# Designing an antibody Fv against molybdopterin synthase sulfur carrier subunit

The target, molybdopterin synthase sulfur carrier subunit from Actinomycetota: MSVKVRIFYPELRRLVDSPDEVRVSGATVGECLADLAERYPGAGKLLLDARGHLLPQVYVFVNMESMYKADLARAVTAKDELIIAVLASGG

The starting Fv, with heavy (HC) and light (LC) chains each numbered sequentially: VH: EVQLLESGGGLVQPGGSLRLSCAASGFTFSSSAMSWVRQAPGKGLEWVSAISSSGGSTYYADSVKGRFTISRDNSKNTLYLQMNSLRAEDTAVYYCAKDAHIFNYWGQGTLVTVSS VL: DIQMTQSPSSLSASVGDRVTITCRASQSVSEFINWYQQKPGKAPKLLIYANDILASGVPSRFSGSGSGTDFTLTISSLQPEDFATYYCQQPRPDYSSTFGQGTKVEIK

Computed backbone of the complex, before any changes:
């Protein structure tokens, strides 16, 4: 089972071959992020702190819904698409 | 299915107050940030305020800061906007919107008219 | 502050036309731009999120693209139900958002 990942996070995109074609395995958001981190060295440090929580600047969406940052246990299926983003701040 | 239903709009004089409510259903309210977006008659969309899923963080447009207070009651699945010191330029349809980054669902809006 | 300027502010088109609406940011922004459709008397509806992903139930004739400062919403073959006003939106980490001023698409 694979879940499509869209990446709007420039540092993460640079670690990934074919950044528009990324797929990961997992039954939860947390498992998908762990699989991404396993596949691409350095990705884990861009996404998670030492306690396994999302870094403050990192936003994850499941389809068109924002994920609450502490809810890494949220279930996903192969029909879902994960979006990983760092949002622009104003000047 | 996600539903958002605003209430509490009406006619009020400048300097007056109103409290808007938004009843939410069809999703886990406590897991979603919520927002208020307004639209003056014949004008475009203007972001007003947002609140985190827990209610621990609140954010306001400069035009309403100090006069409006966003809050939520997660046990009642209800979002609120307390509007004080109302001005004519606050006249608008006020929409309740789910989320704070992608406004994926919207209520039908409630009209607030501030007129002397 | 980042401003989002839409072009054109209005346009007239016929059923079947290809319509292109642009949204320009005053500074370079992430590609995380959302688009909304609003019909008269109705609430806005999410159309496209994250630059190019169609919201649930949105027909494939809608598409989004762009990067840097320039973003585009395209309707490949305009239908009668597409006559509406369209808004782009740029979200920020502090939960604030900036909307474009809107583009009204009218029947010719």
């Amino acid at each position: 089972m694979s879940v499509k990942v869209r990446i709007f996070y420039p540092e993460l995109r640079r670690l990934v071959d074919s950044p528009d074609e990324v797929r990961v395995s997992g039954a939860t958001v947390g498992e998908c992020l762990a699989d991404l981190a396993e596949r691409y060295p350095g990705a884990g440090k861009l996404l998670l702190d030492a306690r396994g929580h999302l870094l403050p600047q990192v936003y994850v969406f499941v389809n068109m819904e924002s994920m609450y940052k502490a809810d890494l246990a949220r279930a996903v299926t192969a029909k879902d698409e994960l979006i990983i983003a760092v949002l622009a701040s104003g000047g | 299915e996600v539903q958002l239903l605003e209430s509490g709009g009406g006619l009020v004089q400048p300097g007056g107050s109103l409290r808007l409510s938004c009843a939410a259903s069809g999703f886990t309210f406590s897991s979603s940030a919520m927002s208020w977006v307004r639209q003056a008659p014949g004008k475009g969309l203007e972001w007003v305020s947002a609140i985190s899923s827990s209610g621990g963080s609140t954010y306001y447009a400069d035009s309403v800061k100090g006069r409006f207070t966003i809050s939520r009651d997660n046990s009642k699945n209800t979002l609120y906007l307390q509007m004080n010191s109302l001005r004519a330029e606050d006249t608008a349809v006020y929409y309740c919107a789910k989320d704070a980054h992608i406004f994926n669902y919207w209520g039908q809006g409630t009209l607030v008219t501030v007129s002397s | 502050d980042i401003q989002m300027t839409q072009s054109p502010s209005s346009l007239s088109a016929s059923v079947g036309d290809r319509v292109t609406i642009t949204c320009r940011a005053s500074q370079s922004v992430s590609e995380f731009i959302n688009w909304y459709q609003q019909k008269p008397g109705k609430a806005p509806k999410l159309l496209i999120y994250a630059n190019d992903i169609l919201a649930s139930g949105v027909p494939s004739r809608f598409s989004g693209s762009g990067s840097g400062t320039d973003f585009t919403l395209t309707i490949s073959s305009l239908q009668p139900e597409d006559f509406a006003t369209y808004y782009c939106q740029q979200p920020r980490p502090d939960y604030s958002s900036t909307f474009g001023q809107g583009t009204k698409v009218e029947i010719k």

All structures here are computed, and each effect reflects how a model scores the interface rather than a measurement.

## 1. HC Ile102 and LC Ser30

HC Ile102, in CDR-H3, packs against the target's Phe61 and Met64, while LC Ser30 grazes target residues Val86 to Ala88. What happens with threonine in place of Ile102 and asparagine in place of Ser30?

The variant scores far below the starting design and has no reliable pose. A smaller, more polar side chain may suit that hydrophobic patch poorly, but either swap could be responsible.

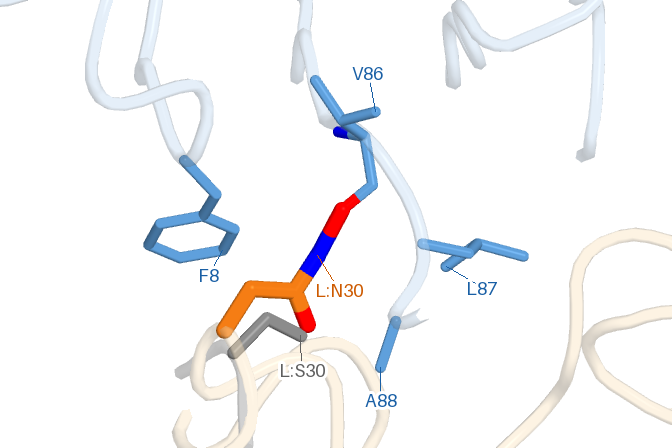
Asparagine in place of LC Ser30 near target Phe8, Val86, Leu87 and Ala88, with the old side chain gray, the new one orange and the target blue. Only one of the repeated predictions is pictured each time, with dashes for its possible hydrogen bonds; the text goes by what most predictions agree on, which may be fewer bonds.

## 2. LC Val29

In CDR-L1, Val29 rests on the target's Ala88. How does aspartate in place of Val29 fare?

The modelled interaction gets stronger, making this the running best. Asp29 still touches Ala88 and adds a backbone-to-backbone hydrogen bond with it, although LC Ile2 leaves target Gly90 and LC Phe32 leaves target Ile83. The new bond does not involve the carboxylate, so the gain may come from a shift of the loop.

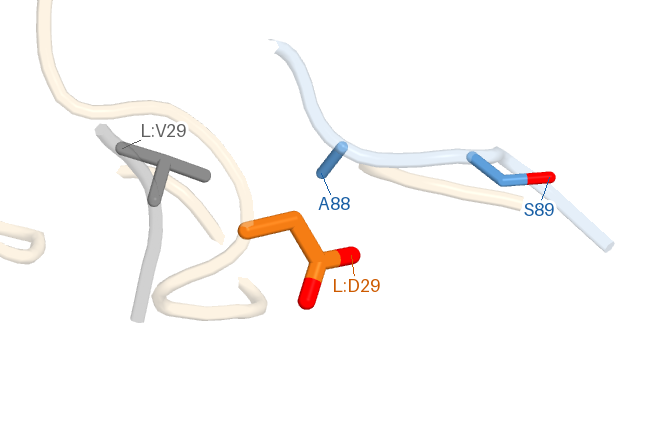
Aspartate in place of LC Val29 beside target Ala88 and Ser89, with the old binder laid onto the new pose.

## 3. LC Pro93

Pro93, in CDR-L3, lies against the target's Tyr59, Leu87, Ala88 and Ser89, and its backbone hydrogen-bonds to Tyr59. What does serine in place of Pro93 do?

It is predicted to boost binding and joins the running best. Ser93 keeps the Tyr59 bond and Leu87 packing, and bonds to Ala88's backbone through both its own backbone and its side chain. LC Ser30 and Arg92 also settle against Ala88, while LC Asp29 loses its bond there. Proline lacks a backbone NH, so supplying one probably helps the loop pair with the target's tail.

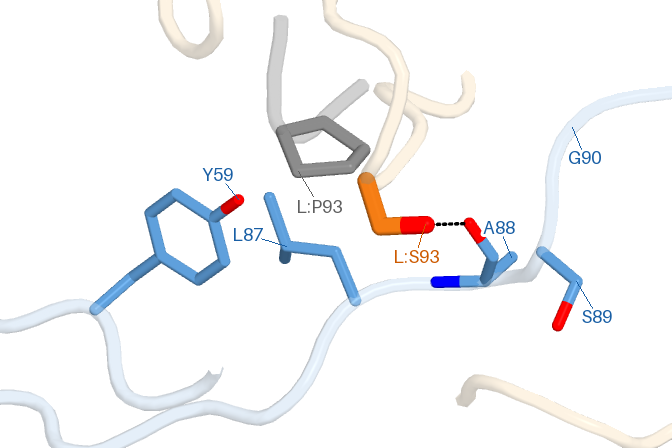
Serine in place of LC Pro93 near target Tyr59 and Leu87 to Gly90.

## 4. HC Asp99 and LC Glu31

HC Asp99, in CDR-H3, hydrogen-bonds to both the backbone and side chain of target Ser66. LC Glu31 only brushes target Phe8. What follows from glycine in place of Asp99 and aspartate in place of Glu31?

Predicted binding falls sharply, and the pair is dropped. Neither new residue holds a steady contact, and HC Asn104 and Tyr105 lose interactions with target Met64, despite a few gains along LC. Removing the carboxylate that holds Ser66 is the likelier cause, though it is not tested alone.

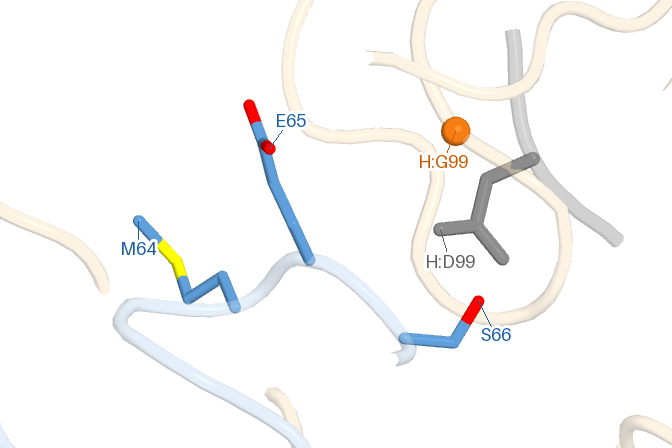
Glycine in place of HC Asp99 near target Met64, Glu65 and Ser66.

## 5. HC Ser31 and LC Tyr49

HC Ser31 skims target Tyr68. LC Tyr49, a framework residue, packs against target Asn63, Met64 and Ile83 and hydrogen-bonds to Met64's backbone. What comes of threonine in place of each?

The modelled interaction gets much weaker, so the running best stands. Thr31 still only skims Tyr68, and Thr49 reaches Met64 alone. LC Ile53 moves onto Met64, but HC Asn104, HC Tyr105 and LC Leu46 stop packing on it. The large ring may organize the pocket around this methionine, although the paired swaps leave that unproven.

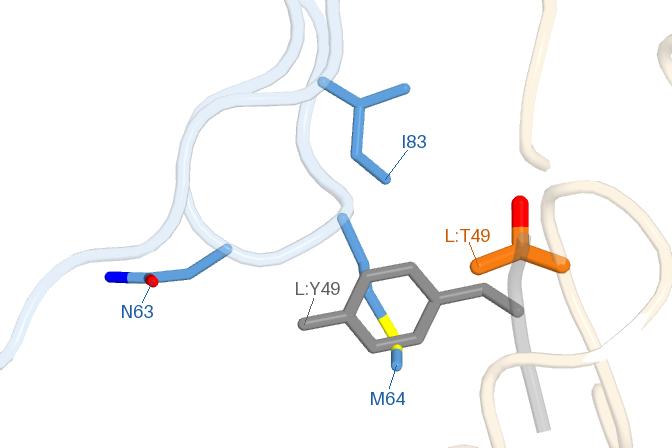
Threonine in place of LC Tyr49 near target Asn63, Met64 and Ile83.

## 6. HC Ala33 and LC Ile53

HC Ala33 has no lasting target contact, and LC Ile53, in CDR-L2, leans on target Ile83. How does the Fv respond to glutamate in place of Ala33 and arginine in place of Ile53?

This variant scores above the running best, and both swaps carry forward. Glu33 makes no steady contact. Arg53 forms a salt bridge with target Glu81 and packs against target Arg6 despite their like charges. Meanwhile, LC Ala50's backbone bonds to Arg6, and HC Ser53 meets target Tyr68. The salt bridge plausibly outweighs the repulsion, but neither swap can take sole credit.

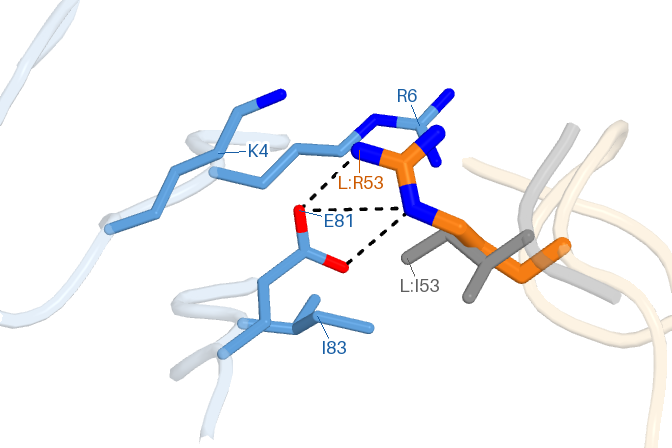
Arginine in place of LC Ile53 near target Arg6, Glu81 and Ile83.

## 7. LC Arg92

Arg92, in CDR-L3, lies along the target's Ala88, Ser89 and Gly90. Does tyrosine in place of Arg92 matter?

The variant scores level with the running best and is not kept. Tyr92 covers the same residues, suggesting that this uncharged stretch needs a surface to lie against more than a positive charge.

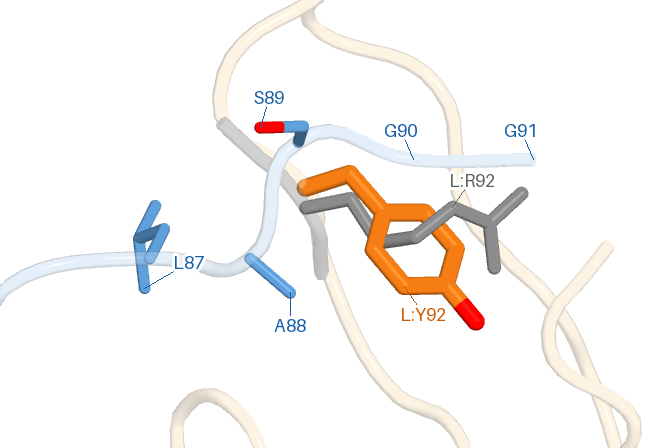
Tyrosine in place of LC Arg92 along target Leu87 to Gly91.

## 8. HC His101 and Tyr105

In CDR-H3, His101 nestles against target Tyr59, Phe61 and Leu87, and Tyr105 touches target Met64. What about arginine in place of His101 and phenylalanine in place of Tyr105?

Together they are predicted to diminish binding and are set aside. Phe105 retains Met64, but Arg101 keeps only Phe61, and LC Phe32 loses Leu87. A long, charged chain probably fits this largely hydrophobic patch less well than a compact ring, though the missing hydroxyl at HC 105 could contribute.

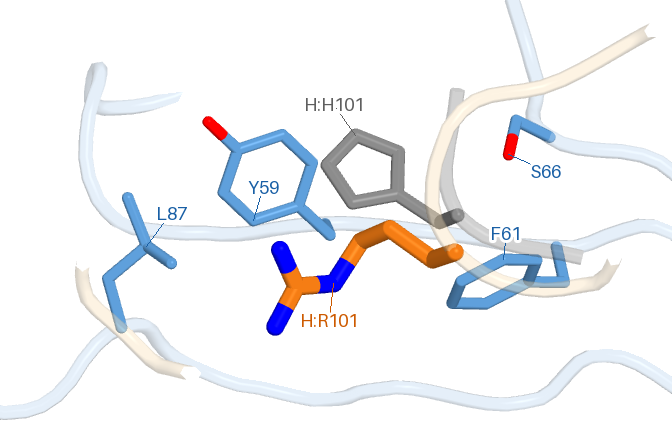
Arginine in place of HC His101 near target Tyr59, Phe61 and Leu87.

## 9. LC Phe32

Phe32, in CDR-L1, sits among the target's Phe8, Phe61, Ala85 and Leu87. What is the effect of leucine in place of Phe32?

The modelled interaction holds about steady, and phenylalanine stays. Leu32 touches only Phe61 and Leu87, so nonpolar contact with those two may be enough.

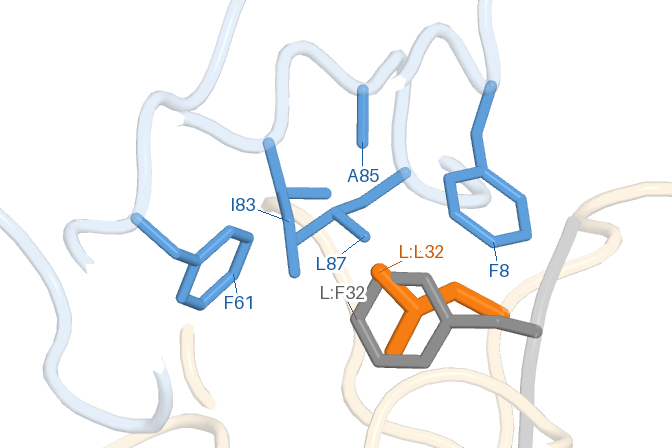
Leucine in place of LC Phe32 near target Phe8, Phe61, Ala85 and Leu87.

## 10. LC Phe32 again

Against that same hydrophobic cluster, how does tyrosine in place of Phe32 compare?

It scores below the running best and is discarded. Tyr32 keeps target Phe8 and Phe61 but loses Ala85 and Leu87, and the bond from LC Ala50 to target Arg6 disappears. Since leucine is tolerated, the likely trouble is fitting an extra, polar hydroxyl into a nonpolar site.

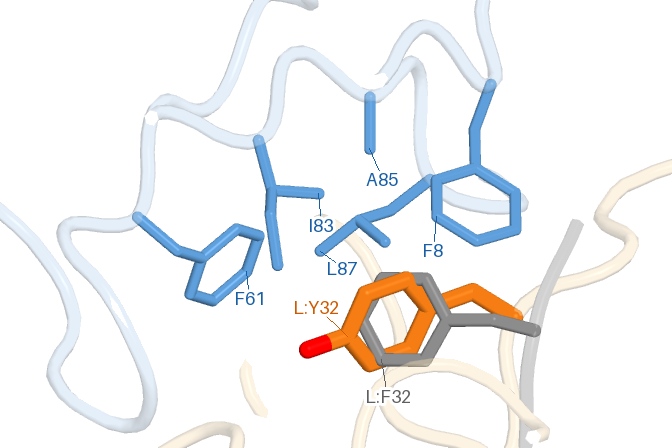
Tyrosine in place of LC Phe32 near target Phe8, Phe61, Ala85 and Leu87.

## 11. LC Ser56

Ser56, in CDR-L2, makes glancing contact with target Met64. What changes with glycine in place of Ser56?

Predicted binding is essentially unchanged, so serine remains. Gly56 has no steady contact, suggesting that this edge position contributes little.

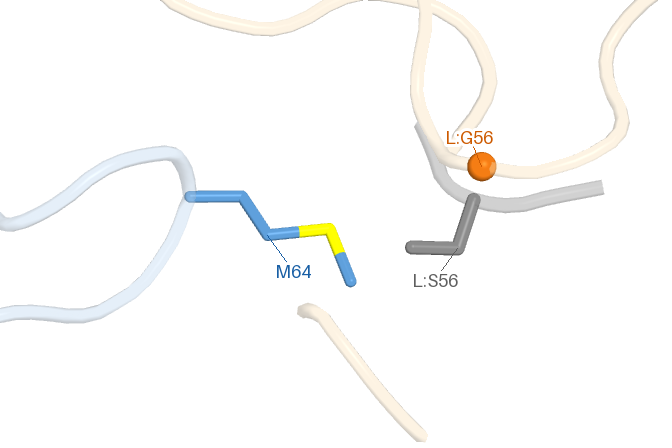
Glycine in place of LC Ser56 near target Met64.

## 12. LC Ser93

Ser93 hydrogen-bonds to target Tyr59 and Ala88 and packs against Leu87. Where does glutamine in place of Ser93 lead?

The variant scores about even with the running best, which keeps its serine. Gln93 preserves both backbone bonds and the Leu87 packing, while its side chain bonds to the backbone of Leu87 instead of Ala88. This fits the idea that a free NH and a polar side chain matter more than length.

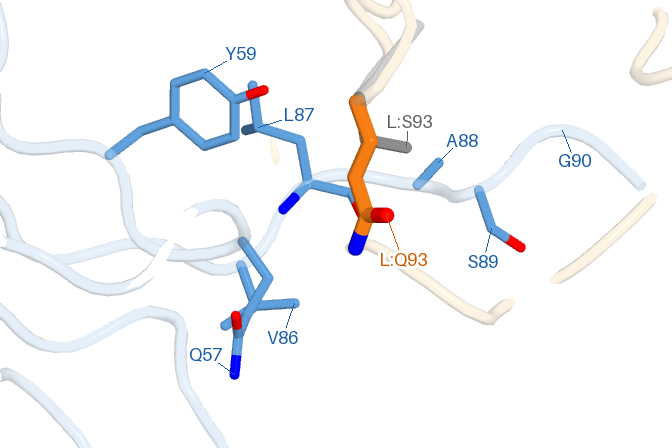
Glutamine in place of LC Ser93 near target Tyr59, Leu87 and Ala88.

## 13. LC Glu31

Glu31, in CDR-L1, lightly touches target Phe8. What does glycine in place of Glu31 bring?

The modelled interaction hardly moves, and the swap is left behind. Gly31 only grazes target Phe8, Val86 and Leu87. The glutamate seems dispensable, which points further toward the loss of HC Asp99 in variant 4.

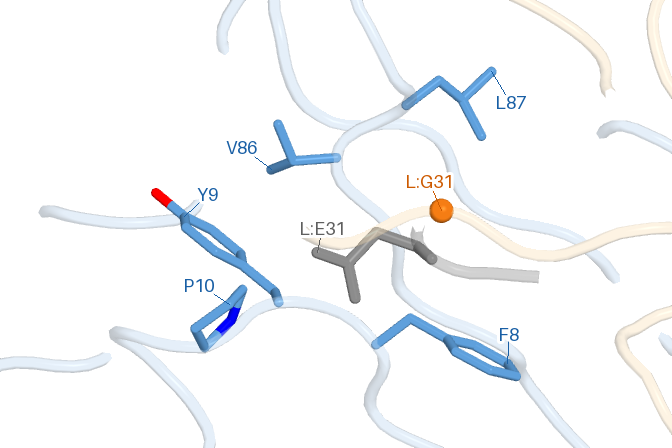
Glycine in place of LC Glu31 near target Phe8, Val86 and Leu87.

## 14. HC Ser31

Ser31, in CDR-H1, just reaches target Tyr68. Does glycine in place of Ser31 make a difference?

No real change in binding is predicted, and the running best stands. Gly31 loses that faint contact at no apparent cost, making LC Tyr49's replacement the likelier problem in variant 5.

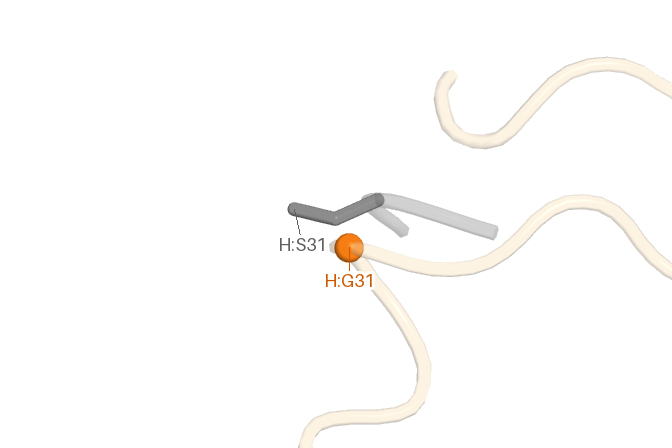
Glycine in place of HC Ser31, with no target residue close enough to draw.

## 15. LC Tyr95

Tyr95, in CDR-L3, brushes target Tyr59. What happens with tryptophan in place of Tyr95?

It scores on a par with the running best and is not adopted. Trp95 also only brushes Tyr59, so the larger ring apparently finds nothing more to grip.

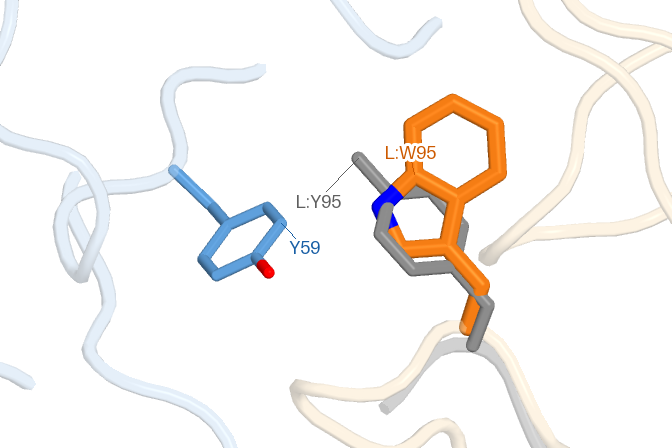
Tryptophan in place of LC Tyr95 near target Tyr59.

## What the target wants

The best design is variant 6, carrying HC Glu33 and LC Asp29, Arg53 and Ser93. It scores far above the start, with a confidently predicted interface.

Its sequence: VH: EVQLLESGGGLVQPGGSLRLSCAASGFTFSSSEMSWVRQAPGKGLEWVSAISSSGGSTYYADSVKGRFTISRDNSKNTLYLQMNSLRAEDTAVYYCAKDAHIFNYWGQGTLVTVSS VL: DIQMTQSPSSLSASVGDRVTITCRASQSDSEFINWYQQKPGKAPKLLIYANDRLASGVPSRFSGSGSGTDFTLTISSLQPEDFATYYCQQPRSDYSSTFGQGTKVEIK

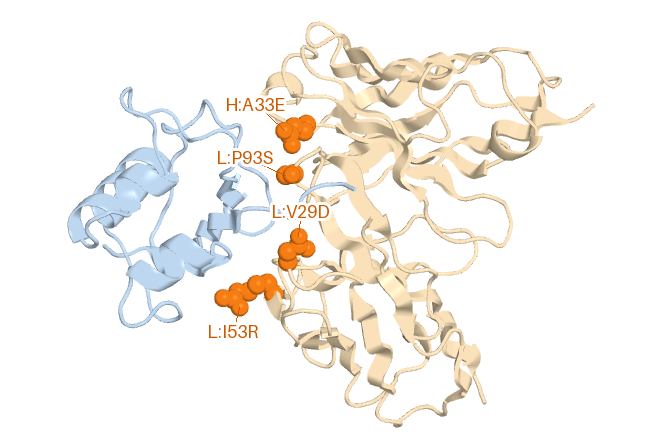
The final complex, with the target pale blue, the binder pale orange and side chains that differ from the start as orange spheres.

The predictions favor close packing on the target's Phe61, Met64 and Leu87. That means a nonpolar side chain at LC 32, either phenylalanine or leucine. Paired swaps also suggest keeping a compact ring at HC 101, a hydrophobic residue at HC 102 and a large aromatic at LC 49.

Around this core, they favor polar partners: HC Asp99 for target Ser66, HC Asn104 for the Met64 backbone, LC Asp52 for Arg6 and probably LC Arg53 for Glu81. Near the target's tail, aspartate is preferred to valine at LC 29, and LC 93 does best with a free backbone NH and a hydrogen-bonding side chain. HC 31 and LC 31, 56, 92 and 95 tolerate the single swaps tried, without gain.

The models argue against proline at LC 93 and tyrosine at LC 32. Less certainly, they also disfavor arginine at HC 101 and shrinking HC Asp99, HC Ile102 or LC Tyr49.